# Reviewing a minibinder against an ABM domain-containing protein

The surface that the binder covered on this ABM domain-containing protein spanned helices, strands and loops, with aromatic and aliphatic side chains alongside several arginines. All structures and binding effects described here were predicted by computation, not measured in experiments.

Target sequence: MGENNMVVVQNRITAPASMAERIEHGFGQHSNLNEQPGFVSFKLLKATQAPGVAEDEVLYIASTEWESMEAYEAWRSGDAFARAHSGGQGPMRATLEIFEVKVTR

Starting binder, 80 residues: MTPRELFEEILRRAGDDWPREFIADFYEARKNGEESEDDKEAALEIFAEAMLFRGALTGKERRQLSLESFIEFAEEYMNQ

Folding the sequences together gives this model.
């Protein structure tokens, strides 16, 4: 059986609730990413329940799925680029996380 | 390519008002003293991620966008 080498890359964004429409509009536009080799999918997720999110904040995850880490790295410029960004404590925070897909059905 | 030239190219490639509107929001918040350094870095990340997804910015070009260059461009662009 072929092993699944898929990765999921998530940018976790916390922002003031007033930015919600701006964020959704920015990520909701048509994208040429579907033409990128190895790209599988994109979702912008909005948290409806999440610890650590204040009442006047929103939490989004810009989540991409790729056939391989190599495909993601090619899109990001050929570097093995996984930068931990400071989450900070302010109302606007962004953190990039990368996951191997170990099980899928 | 200079930071100004890169941002002008991003605006051209995006083809809608969102990048300009986001920069304007960022500049106005900065003028009012509302943002910490973490907020500014998060703003850059949100901008860059949206432009990467649209194909208006490449991964190589993303590495050229420092917080300093983003702030410099916002100030220059909004004050022309």
């Amino acid at each position: 059986m072929g092993e699944n080498n898929m990765v999921v890359v998530q940018n976790r964004i916390t922002a003031p609730a007033s930015m919600a429409e701006r964020i959704e509009h920015g990520f909701g536009q048509h994208s040429n990413l579907n033409e990128q080799p190895g790209f599988v999918s994109f979702k912008l997720l909005k948290a409806t329940q999440a610890p650590g999110v204040a009442e006047d904040e929103v939490l989004y995850i810009a989540s991409t799925e790729w056939e391989s880490m190599e495909a993601y790295e090619a899109w990001r410029s050929g570097d093995a680029f996984a930068r931990a960004h400071s989450g900070g404590q302010g109302p606007m925070r962004a953190t990039l996380e990368i996951f191997e897909v170990k099980v899928t059905r | 390519m200079t930071p100004r030239e890169l941002f002008e190219e991003i605006l051209r490639r995006a083809g809608d008002d969102w990048p300009r509107e986001f920069i304007a929001d960022f500049y106005e918040a900065r003028k009012n003293g509302e943002e910490s350094e973490d907020d500014k870095e998060a703003a850059l990340e949100i901008f860059a991620e949206a432009m990467l997804f649209r194909g208006a910015l490449t991964g190589k070009e993303r590495r050229q966008l420092s917080l300093e260059s983003f702030i410099e461009f916002a100030e220059e662009y909004m004050n022309q």

Binder helix 2 lay against target M19, R22, H25 and G26, while helix 3 covered target I13, F27, L33, F42, W75 and M92. Each design was compared with the baseline, the best sequence up to that point, and only swaps that made a new baseline were carried forward.

## E21Y+D25W+A50L

Binder E21 and D25 formed salt bridges with target R22, and A50 rested on target G26 and F27. The design ranked lower. It could not be placed reliably, but removing both acidic partners of the arginine was a plausible cost.

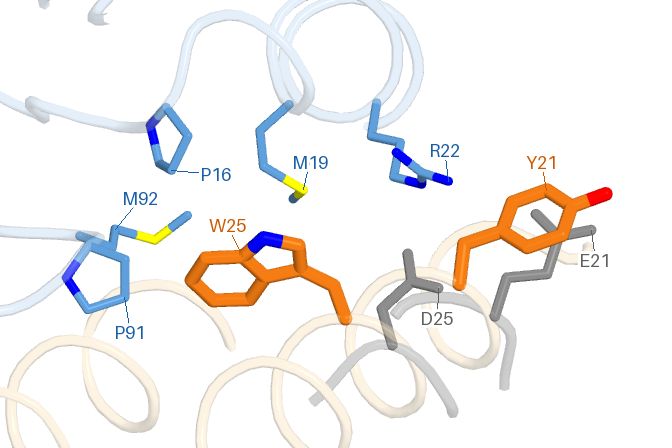
E21Y and D25W are shown near target M19 and R22, with old side chains gray, new ones orange and target residues blue. Each close-up shows one of several predicted models, with close polar atoms joined by dashes; some don't hold up in repeat predictions, and the text doesn't count them.

## D39Q+A50V+Q64L

Binder D39 touched target P91 and hydrogen-bonded to the M92 backbone, A50 met target G26 and F27, and Q64 had no lasting contact. Predicted affinity increased, making this the baseline.

Q39 lay against target P91 and M92, while V50 kept alanine's partners, perhaps filling the space better. Binder E45 and E49 also gained salt bridges to target R83. No swap could be credited alone.

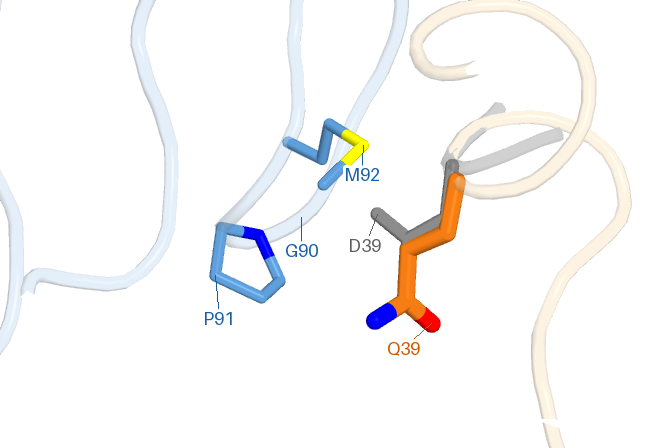
D39Q is shown beside target P91 and M92.

## A42E+F53V+R63L

Binder A42 touched target M92 and R93, F53 nestled among target F27, S31, L33 and F42, and R63 grazed target S77 and D79. This design ranked far lower. No dependable pose emerged; valine may have been too small for the hydrophobic pocket.

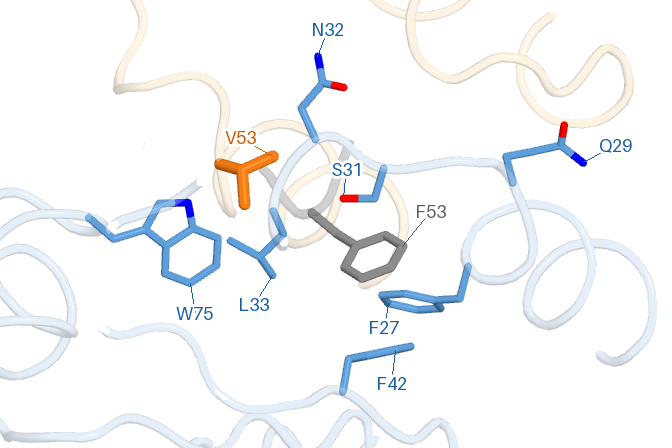
F53V is overlaid on the baseline pose among target F27, L33 and F42.

## A43V+F53V+R62E

Binder A43 brushed target M92, F53 occupied the pocket, and R62 sat near the like charge of target R83. Predicted affinity decreased sharply. Placement was again uncertain, and suspicion fell on the shared F53V, although neither design isolated it.

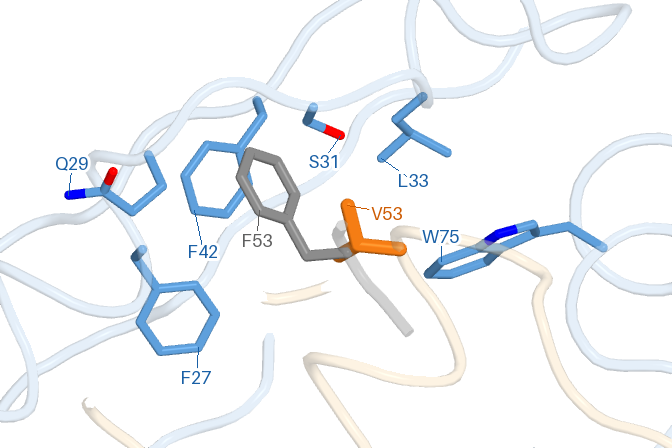
F53V is superimposed on the baseline pose near target F27, F42 and W75.

## E21R+A43P

Binder E21 paired with target R22, and A43 lightly touched target M92. The swaps were predicted to destabilize the complex. Neither new residue held a contact, and the binder shifted. Charge repulsion and a proline within helix 3 were both plausible causes.

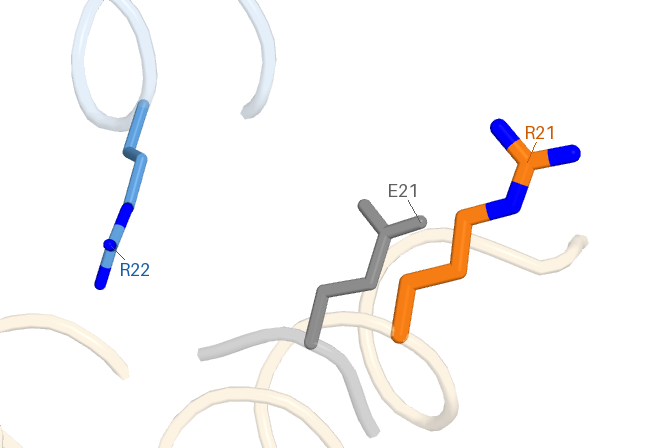
E21R is shown with target R22.

## R20E+E49Q+R54K

Binder E49 bridged to target R76 and R83 and touched N11 and F27. Binder R54 leaned on target Q29, while R20 had no regular partner. The combination ranked lower.

In a shifted pose, Q49 hydrogen-bonded to target N11, and K54 to the target H30 backbone. These bonds apparently did not repay the lost salt bridges.

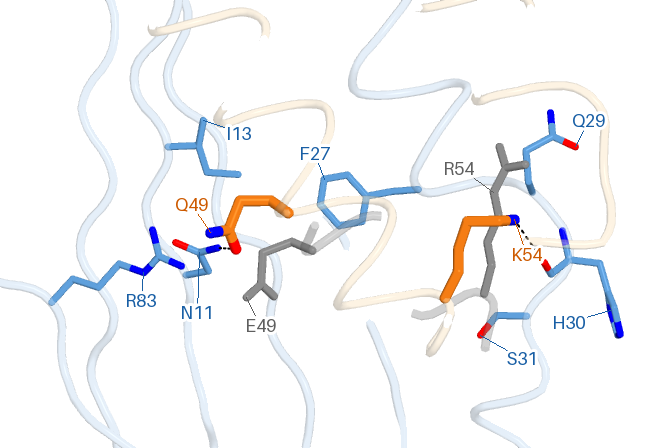
E49Q and R54K appear with target N11, Q29, H30 and R83.

## E49L+G59Y+R63I

Binder E49 paired with target R76 and R83, while G59 and R63 skimmed the target between W75 and D79. Predicted affinity decreased. The binder moved, with L49 against target I13 and F27, Y59 against target W75 and R76, and I63 free. Added nonpolar contact seemed a poor substitute for charge pairing.

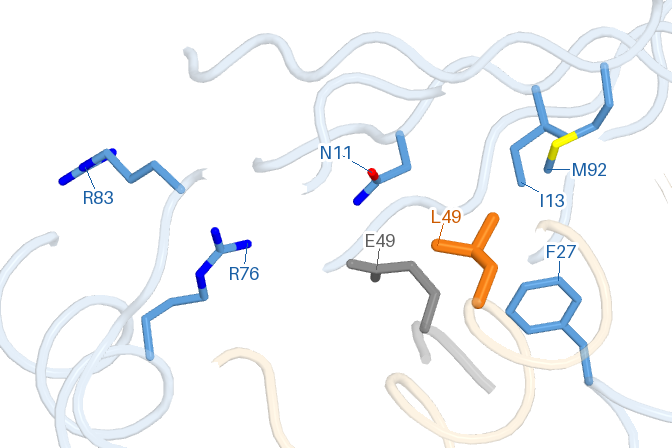
E49L is shown among target I13, F27, R76 and R83.

## E49Q

This swap alone neutralized binder E49, the partner of target R76 and R83. It was predicted to destabilize the complex. Q49 hydrogen-bonded to target N11 but made no salt bridges, the pose shifted, and binder E45 lost its bridge to target R83. Because glutamine is about the size of glutamate, charge was the likely difference.

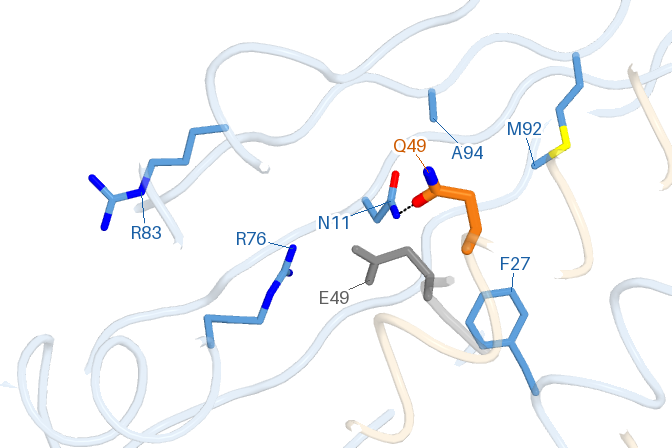
E49Q appears near target N11, R76 and R83.

## G15E+F53I

Binder G15 lay in a loop without steady contacts, and F53 sat against target F27, L33 and F42. The pair ranked higher and became the baseline.

I53 kept those partners and the backbone hydrogen bond to target S31, and added target W75, although binder E49 lost its bridge to target R83. E15 stayed off the interface, so pocket fit was the likelier explanation: isoleucine may supply the reach that valine lacked.

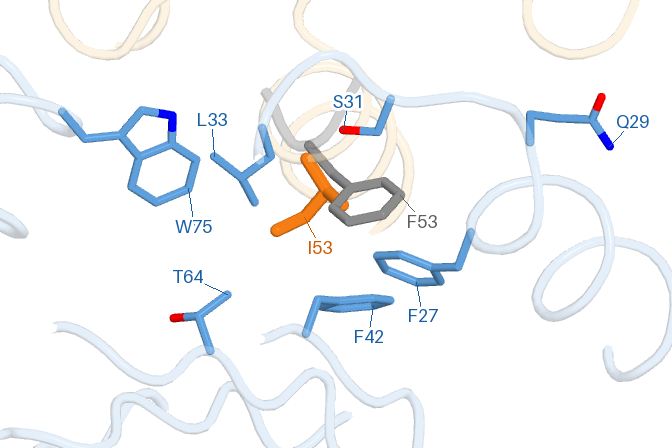
F53I is shown among target F27, L33, F42 and W75.

## E21F+E41M+R54K

Binder E21 bridged to target R22, R54 touched target Q29, and E41 had no stable partner. Predicted affinity decreased. F21 and K54 still lay against the same residues, and M41 remained free. Trading a salt bridge for simple packing probably contributed.

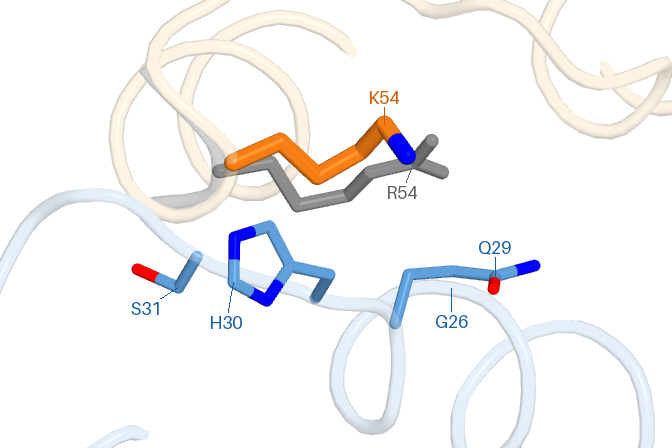
R54K is shown beside target G26 and Q29.

## R54E+K60D

Binder R54 rested on target Q29, and K60 grazed target S77. The double charge reversal ranked far lower. Both new residues made only glancing contacts, and in the shifted pose binder W18 lost its packing and E21 its salt bridge with target R22. The disturbance thus appeared to reach helix 2.

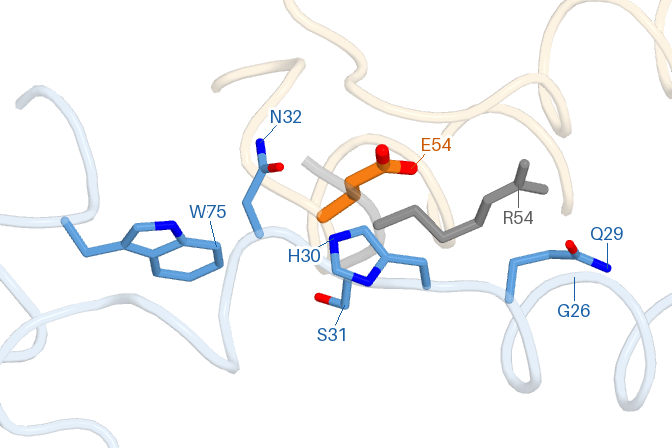
R54E appears with target Q29, H30, S31 and N32.

## E49A+R54L

Binder E49 hydrogen-bonded to target N11 and paired with R76, while binder R54 met target Q29. These swaps were predicted to destabilize the complex greatly. The binder's position was unresolved, but the result agreed with the earlier cost of removing the acid at 49.

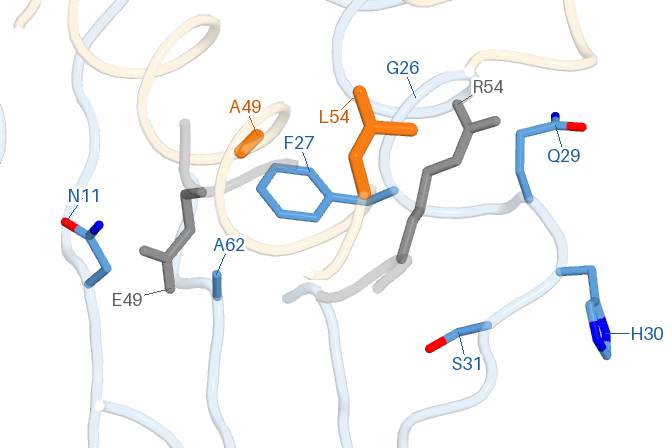
E49A and R54L are laid onto the baseline pose near target N11, F27 and Q29.

## D16R+V50W+K60S

Binder D16 touched target Q29, V50 sat on target G26 and F27, and K60 brushed target S77. Predicted affinity decreased steeply. W50 met target I23 and F27, R16 only grazed target Q29, and the S60 backbone bonded to target S77. Binder E21 lost its salt bridge, possibly because the bulky tryptophan crowded the target helix bearing R22.

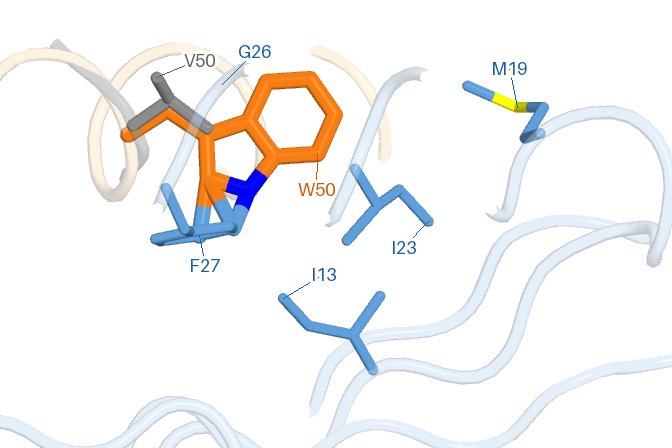
V50W is shown against target I23, G26 and F27.

## E35L

Binder E35 sat in a loop with no persistent target contact. The design ranked higher and became the baseline.

L35 only brushed target P16, but binder Q39 gained packing there and a hydrogen bond to target E57, and binder D38 reached target M92. The benefit may have been indirect, through better seating of the start of helix 3.

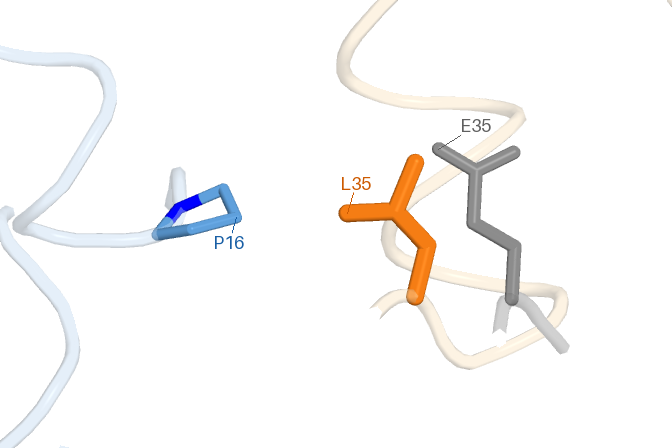
E35L is shown near target P16.

## R63E+E75D

Binder R63 skimmed target S77, G78 and D79, while E75 in helix 5 had no steady partner. Predicted affinity was essentially unchanged, and the baseline stayed. E63 lay against target D79 and D75 remained free, suggesting that both positions were peripheral.

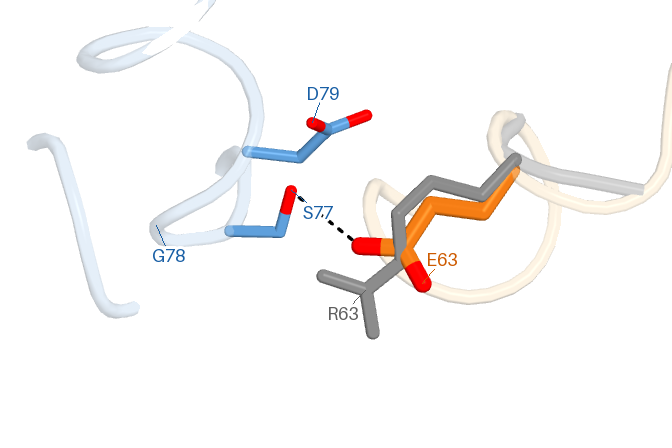
R63E appears beside target S77, G78 and D79.

## D16H+E45F+L52M

Binder E45 hydrogen-bonded to target N11 and bridged to R83. Binder D16 grazed target Q29, and L52 lay on target W75 and R76. The design ranked far lower.

H16 and M52 kept their predecessors' contacts. F45 touched target N11 and A94 but lost both polar interactions, making it the likeliest cause.

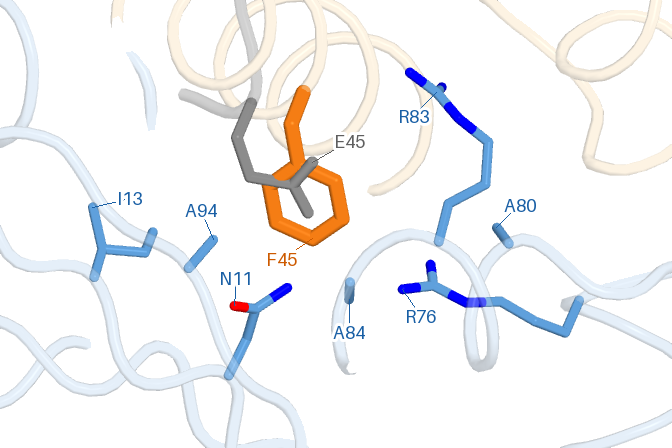
E45F is shown among target N11, R83 and A94.

## E75D

This swap shortened binder E75, which lay outside the interface. The design ranked about level with the baseline and was not kept. D75 likewise found no target partner, consistent with a tolerant position.

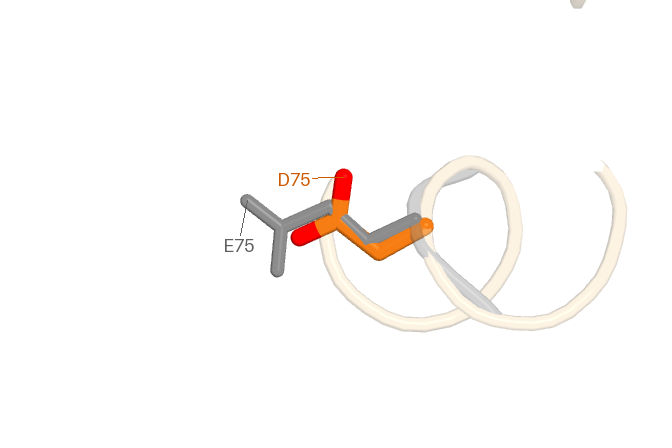
E75D is shown with no target residue close enough to draw.

## The best design and what the target favored

The best design carried G15E+E35L+D39Q+A50V+F53I+Q64L. It ranked far higher than the start, with a confidently predicted interface.

Final sequence: MTPRELFEEILRRAEDDWPREFIADFYEARKNGELSEDQKEAALEIFAEVMLIRGALTGKERRLLSLESFIEFAEEYMNQ

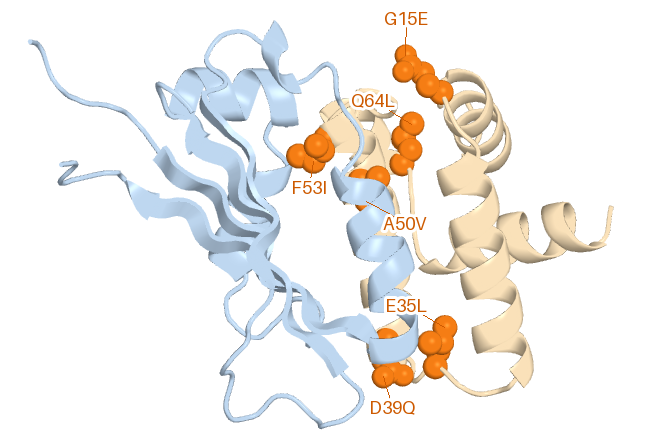
The final complex is shown with the target pale blue, the binder pale orange and the changed side chains as orange spheres.

The predictions favored a hydrophobic face on binder helix 3, formed by I46, V50, L52 and I53, over target I13, I23, F27, L33, F42 and W75. Size appeared to matter: valine at 50 and isoleucine at 53 accompanied gains, whereas leucine or tryptophan at 50 and valine at 53 accompanied losses, always alongside other swaps. Leucine at binder loop position 35 helped on its own.

Around that face, the predictions favored acids opposite the target's arginines: binder E21 and D25 for R22, E45 for R83, and E49 for R76, with the cleanest evidence at 49. The best design also retained W18 against target R22, H25 and G26, and R54 against target G26 and Q29. The predictions argued against replacing those acids with neutral or basic side chains and, less directly, against changing R54 or putting proline in helix 3.